# Shaping a nanobody against ubiquitin-like protein 5

Ubiquitin-like protein 5 is a small protein that shares the fold of ubiquitin, and this version comes from the insect group Neoptera. The site addressed here covers a helical face, neighbouring loops and part of a strand.

Target sequence: MLEITCNDRLGKKVRVKCNPDDTIGDLKKLIAAQTGTHWEKIVLKKWYTIYKDHIKLQDYEIHDGMNLELYYQ

Starting nanobody, 115 residues: QVQLQESGGGLVQAGGSLRLSCAASGSIVSLGIMTWYRQAPGKQREWVATMLSSGKTYYASSVEGRFTLSRDNAKNTVYLQMNSLKPEDTAVYYCNLYQDLEHYWGQGTQVTVSS

In silico complex, binder last:
């Protein structure tokens, strides 16, 4: 179980509990459910990486307490 | 095209249990993302639990360990088993289906937990 913080451009934080074997797409769906948005419009980034939907969190070495950047396309 | 029908709400004493049902009908190939929300009087609607199409389940911290999602794909129905109910669980519970870029909402079912 990981807790990830997603920060949007307005300074809002979304804290999401997830599993290392969840995909980025799964994480987007959880964010969308908690915020009432459309998961397909979510973009997650960190540094120079744009996270791709089908890849598992653990394969990007995303770990507990990590902060991700949240954008809407 | 998709209609949601909630049931199972009611009055229960603290410590009791209820099972809510959300039956989906209409143009459904499979259940998409099913989410339960609740809204207590004078409060904002809050996220309770989500089931992804894969069957993976996720819960708000306030209900984790007490509430359990399950589904019956043959009936296109998702269930919320609510155990160890507290007065603060009193709310109207809404189910939501996200499918094909659309959110579909049920009418809500009242859950009242007396002390």

Both chains are numbered sequentially, with no antibody numbering scheme. On the target, acidic D21, D22 and D26 lie to one side of K29, L30 and A33, with T37, H38, W39 and E40 on the other. The nanobody's CDR2 loop meets the acidic patch, its framework helps cover the middle, and CDR3 reaches the far side.

Each candidate mutates the reference, meaning the best nanobody so far. All structures and binding outcomes here are computed, and none has been measured.

## 1. What does L52K/K56Q do?

Binder L52 rests against target D26 and K29, while K56 forms salt bridges with target D22 and D26. Predicted affinity falls sharply. K52 takes over both bridges, Q56 hydrogen-bonds to target N19, and the nanobody shifts. Where the positive charge sits seems to matter, even when it finds the same partners.

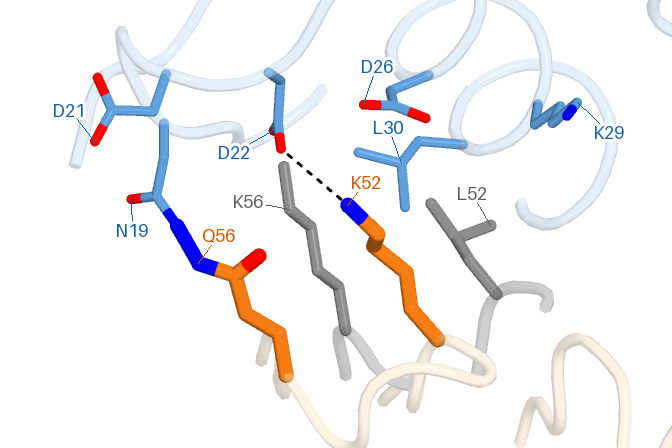
L52K/K56Q near target N19, D22 and D26, with old side chains in gray, new ones in orange and target residues in blue. Only one of the repeated predictions is pictured each time, with dashes for its possible hydrogen bonds; the text follows the consensus of the predictions, so the two can differ.

## 2. How does I33T/Y58N fare?

Binder I33 touches target K29, and Y58 hydrogen-bonds to target D22 while lying against D22 and L30. The pair is predicted to impair binding. T33 has no stable partner, and N58 keeps target L30 but bonds to the K17 backbone instead. Binder K56 also loses its bridge to target D26. The smaller, polar side chains probably cover this surface less well.

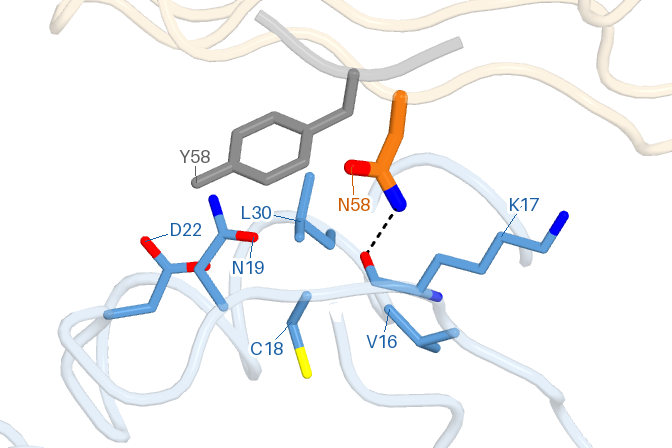
Y58N beside target K17, D22 and L30.

## 3. What happens with L52F/Y58F?

Phenylalanine replaces both L52, which meets target D26 and K29, and Y58, which bonds to target D22. The predicted loss is large, and no reliable binding pose emerges. Extra bulk at 52 or the missing hydroxyl at 58 could be responsible.

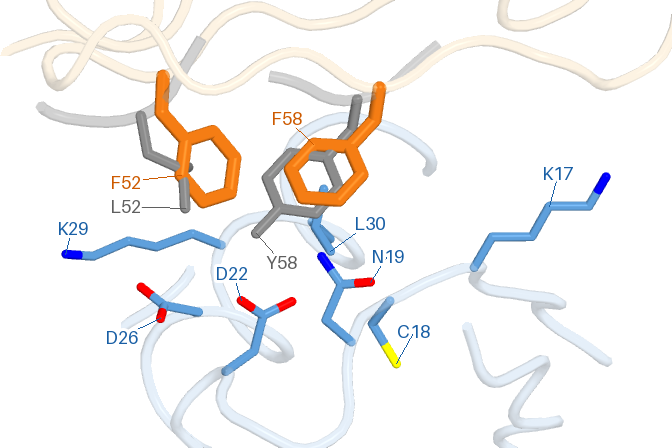
L52F/Y58F with target D22, D26, K29 and L30.

## 4. What follows from I33V/T50R/L101D?

Binder I33, T50 and L101 contact target K29, A33 and E40, respectively. The combination is predicted to be severely damaging, leaving the nanobody's placement uncertain. Arginine may be too large for the space by target A33, and aspartate may repel target E40.

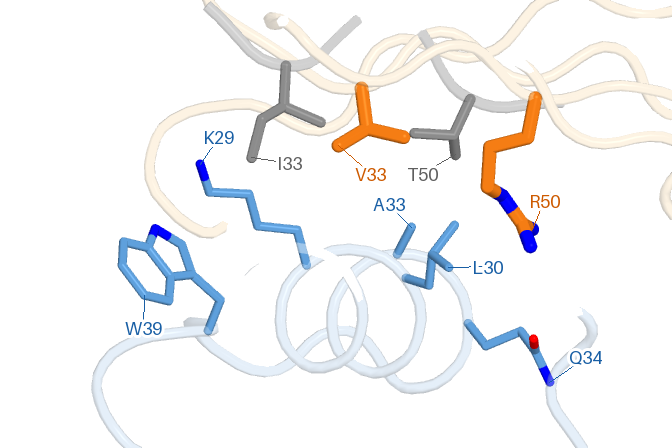
T50R and I33V near target K29, L30 and A33.

## 5. Does Q99L/H103Y make a difference?

In CDR3, Q99 has no lasting contact with the target, and H103 only grazes target T37 and H38. Predicted affinity rises, and this candidate becomes the reference.

Y103 lies against target T37 and hydrogen-bonds to its backbone, while binder T50 gains contact with target L30. L99 still has no steady partner. Tyrosine's longer reach is a plausible explanation, although the two mutations arrive together.

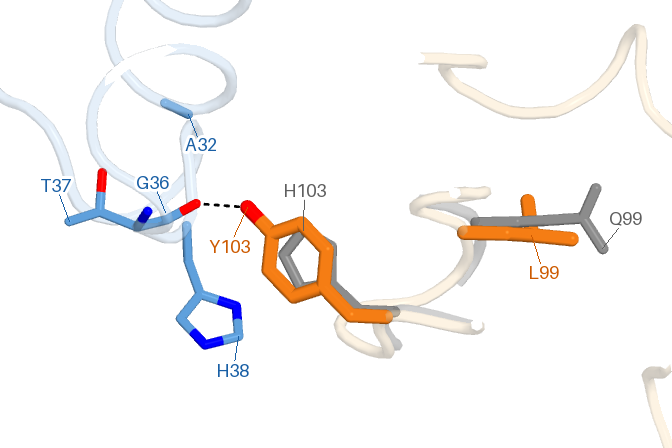
Q99L/H103Y with target G36, T37 and H38.

## 6. Where does Y98L/L101G/Y103F lead?

Binder Y98 hydrogen-bonds to target H38 and E40 and also lies against W39. L101 touches target E40, and Y103 bonds to target T37. The predicted effect is strongly negative. L98 only skims the surface and F103 keeps contact without its bond, though the G101 backbone bonds to target H38. Losing the bonds of both tyrosines likely outweighs that addition.

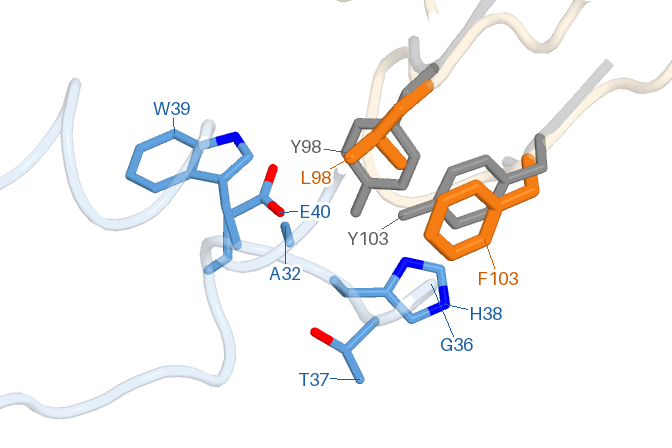
Y98L and Y103F beside target T37, H38, W39 and E40.

## 7. How does L52E/Y58F compare?

L52 sits by target D26 and K29, and Y58 by target D22 and L30. Predicted affinity drops steeply, with no dependable pose to inspect. Glutamate would bring negative charge to an acidic patch, and phenylalanine cannot hydrogen-bond to target D22, so both may contribute.

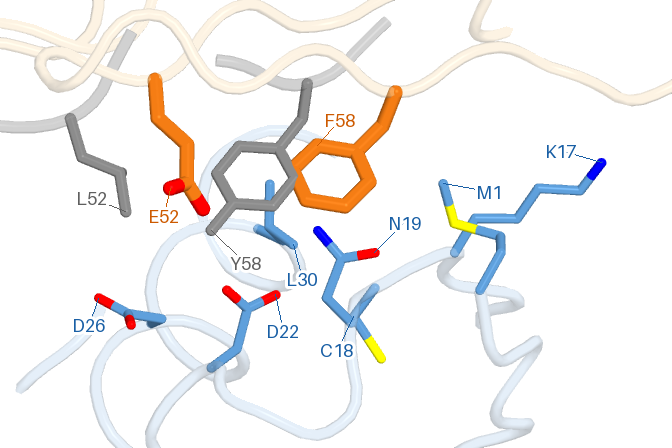
L52E/Y58F near target D22, D26 and L30.

## 8. What comes of L52I/Y98L/L101F?

Binder L52 contacts target D26 and K29, Y98 spans target H38 to E40, and L101 meets target E40. These mutations are predicted to be damaging. I52 now touches target D26 and L30, while L98 and F101 both reach target W39. The hydrogen bonds of binder positions 98 and 103 disappear, as does K56's bridge to target D26. Nonpolar contact appears to be an incomplete substitute for them.

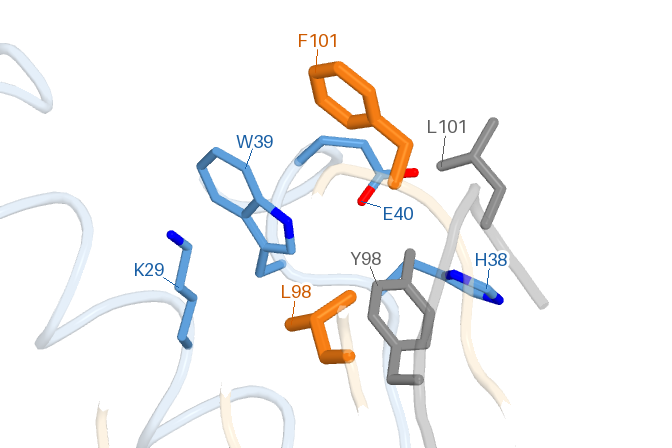
Y98L and L101F with target K29, W39 and E40.

## 9. What is the effect of T35Y/Y58S/Y98L?

Binder T35 brushes target A33, whereas Y58 bonds to target D22 and Y98 to target H38 and E40. A large predicted loss follows, and the binding arrangement is unresolved. Removing aromatic anchors on both sides while adding bulk between them may be the cause.

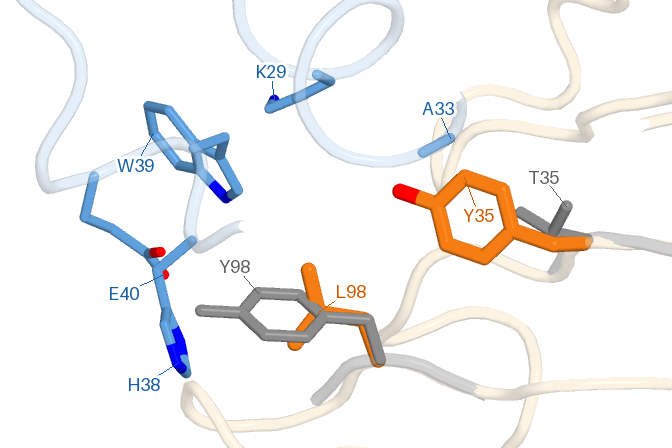
T35Y and Y98L, overlaid on the reference pose, near target A33, H38, W39 and E40.

## 10. How does L52R/Y58N/L101K play out?

L52 lies on target D26 and K29, Y58 on target D22 and L30, and L101 on target E40. The set is predicted to impair binding greatly. R52 forms a salt bridge with target D22, N58 bonds to the target K17 backbone, and K101 hardly reaches target E40. Binder K56 trades target D26 for D21. Complementary charge apparently cannot replace the original fit.

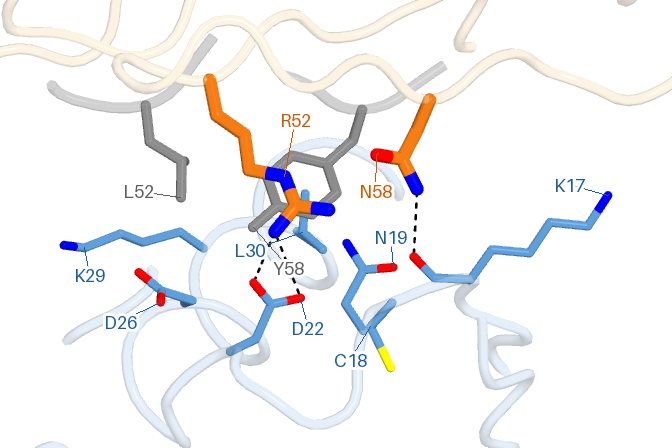
L52R and Y58N beside target K17, D22, D26 and L30.

## 11. What does L99Q/L101R change?

L99, which has no steady partner, reverts to glutamine, and arginine replaces the leucine against target E40. The pair is predicted to be tolerated, with about the same affinity, so the reference stays. R101 rests on target E40 without a salt bridge, suggesting that its long side chain does much the same job as leucine.

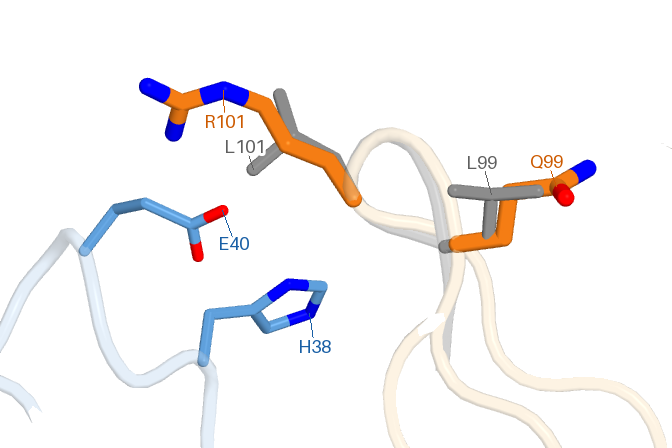
L99Q/L101R with target H38 and E40.

## 12. What about Y58W/Y98F?

Both positions stay aromatic, but give up the tyrosines that bond to target D22 and to target H38 and E40. Predicted affinity falls a long way, and no pose can be assigned with confidence. Rings alone may be insufficient, since phenylalanine at 98 has no hydroxyl to offer.

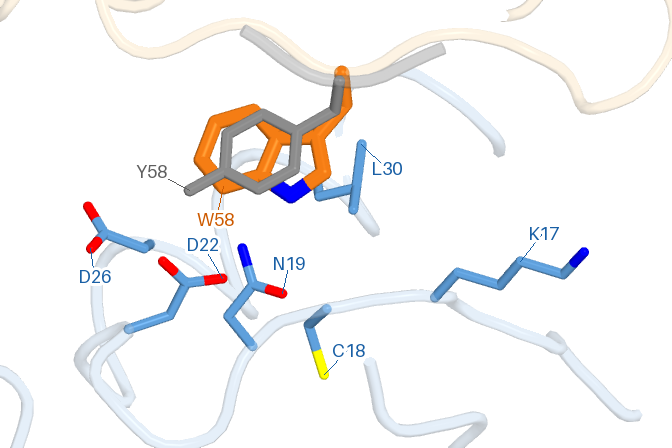
Y58W near target D22, D26 and L30.

## 13. How does I28T/L101R/E102Q turn out?

Binder I28 and E102 make no consistent contact, while L101 touches target E40. The combination is predicted to be advantageous, and all three mutations join Q99L/H103Y in the new reference.

R101 keeps the contact with target E40, and neither T28 nor Q102 gains a partner, so the contacts do not explain the gain. A more positive net charge might suit the site's acidic residues, but no single mutation can take the credit.

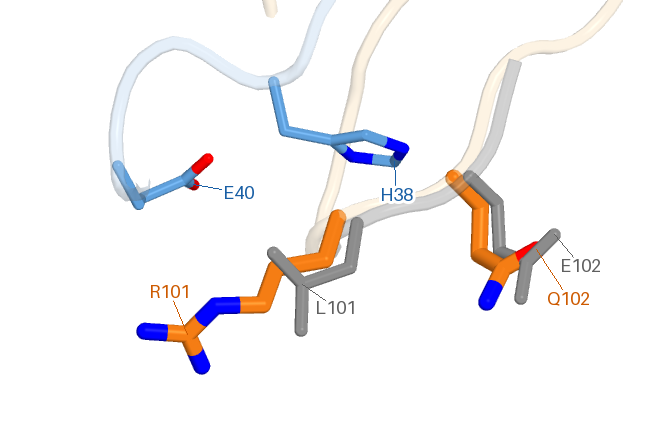
L101R and E102Q beside target H38 and E40.

## 14. Does L99E/Q102E alter the picture?

Neither L99 nor Q102 engages the target steadily. Predicted affinity is essentially unchanged, and the reference is kept. Both glutamates also lack stable contacts, which probably explains the tolerance and argues against net charge as a simple explanation for candidate 13.

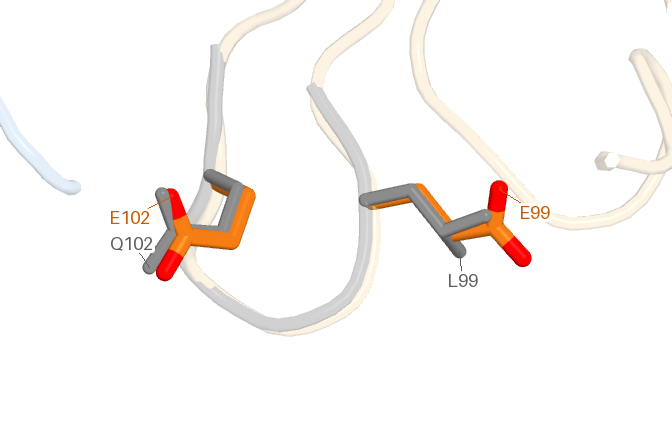
L99E/Q102E, with no target residue close enough to draw.

## 15. What results from Y58W/R101K?

Y58 bonds to target D22 and touches L30, and R101 leans on target E40. The predicted effect is negative. W58 keeps those contacts and adds target D26, but K101 makes only glancing contact and binder T50 loses target L30. The larger ring may disturb its neighbours, or lysine may cover target E40 less well.

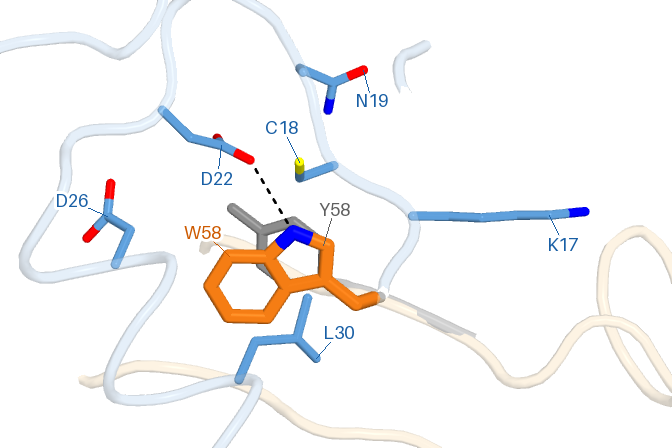
Y58W with target N19, D22, D26 and L30.

## 16. Where does L52R/Y58P/R101W leave the design?

The outgoing residues contact target D26 and K29, D22 and L30, and E40, respectively. Their replacement is predicted to be highly damaging, and no trustworthy pose is found. Proline removes the ring and hydroxyl of Y58 and could distort the backbone, though the other mutations may also contribute.

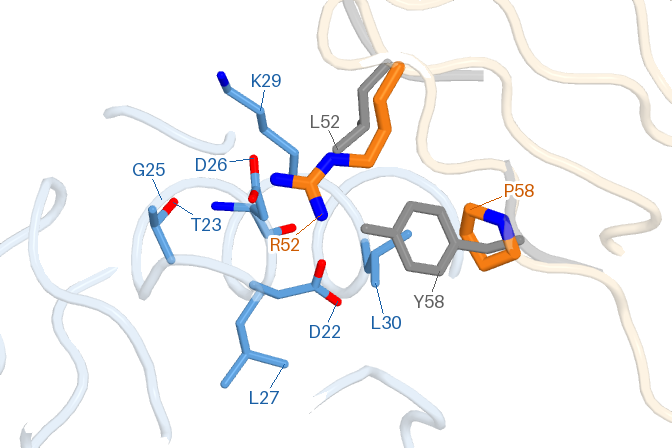
L52R and Y58P, overlaid on the reference pose, near target D22, D26, K29 and L30.

## 17. What does Y58H/Y98Q/R101L bring?

Y58 bonds to target D22, Y98 covers target H38 to E40, and R101 touches target E40. The result is a heavy predicted loss. Yet H58 retains the bond to target D22, Q98 bonds to the backbone of target T37 and W39, and L101 contacts target H38, E40 and K41. These contacts do not readily explain so large a drop, though losing tyrosine's broad packing surface may matter.

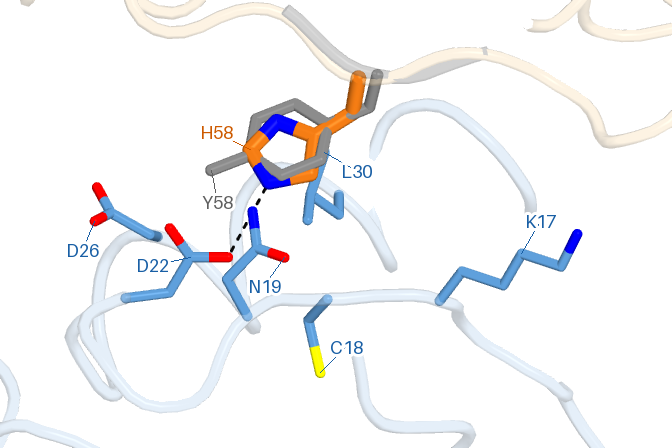
Y58H beside target D22, D26 and L30.

## 18. How does Y98P/Y103D behave?

Binder Y98 bonds to target H38 and E40, and Y103 to the backbone of target T37. Predicted affinity falls. P98 has no stable contact and D103 scarcely meets target H38. Across the interface, binder K56 switches from target D26 to D21, suggesting that changes in CDR3 also affect how CDR2 sits.

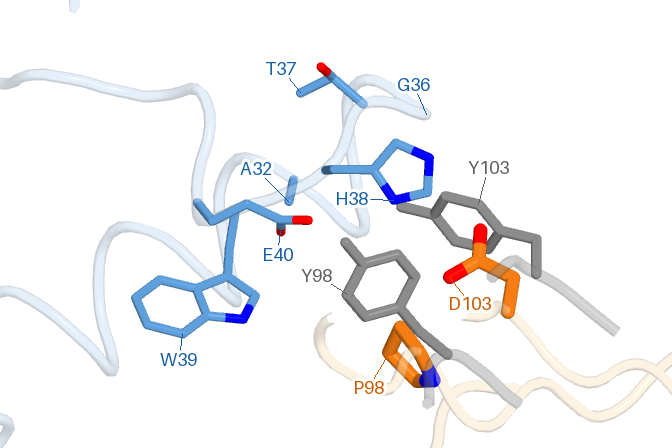
Y98P/Y103D with target T37, H38, W39 and E40.

## What does this target want from a binder?

The best design is candidate 13, which carries I28T/Q99L/L101R/E102Q/H103Y relative to the start. Its predicted binding is far better than the starting nanobody's, and its interface is modelled with confidence.

Final sequence: QVQLQESGGGLVQAGGSLRLSCAASGSTVSLGIMTWYRQAPGKQREWVATMLSSGKTYYASSVEGRFTLSRDNAKNTVYLQMNSLKPEDTAVYYCNLYLDRQYYWGQGTQVTVSS

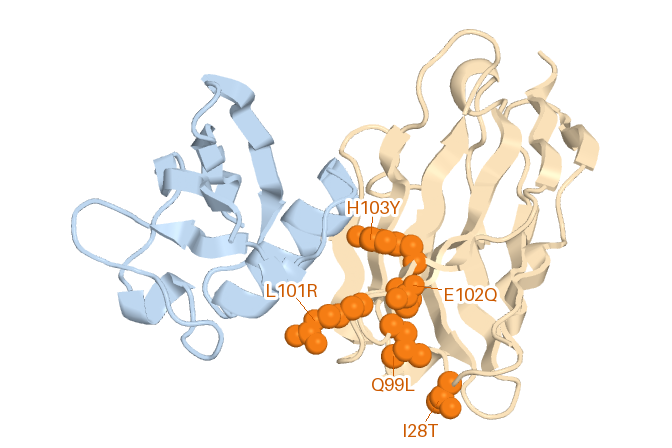
The whole final complex, with the target in pale blue, the binder in pale orange and side chains that differ from the start as orange spheres.

At the acidic patch, the predictions favor leucine at binder position 52 against target D26 and K29, lysine at 56 bridging target D22 and D26, and tyrosine at 58 bonding to target D22 while covering L30. On the far side, they favor tyrosines at 98 and 103, which combine ring packing with hydrogen bonds along target T37 to E40. Every candidate that replaces one of these residues shows a predicted loss, although none changes it alone.

In the middle, binder I33 and T50 supply compact contacts with target K29 and L30. Framework residues Y37, W47 and S61 meet the target's A33 backbone, A33 and Q34, and K17, respectively, but their alternatives are untested. Binder position 101 accommodates leucine or arginine against target E40, and positions 99 and 102 appear permissive.

The predictions argue against putting charge at 52, crowding the centre with large side chains, or exchanging the interface tyrosines, even for other aromatics. They favor keeping CDR2 intact and presenting tyrosines that can both pack and hydrogen-bond on each side of the site.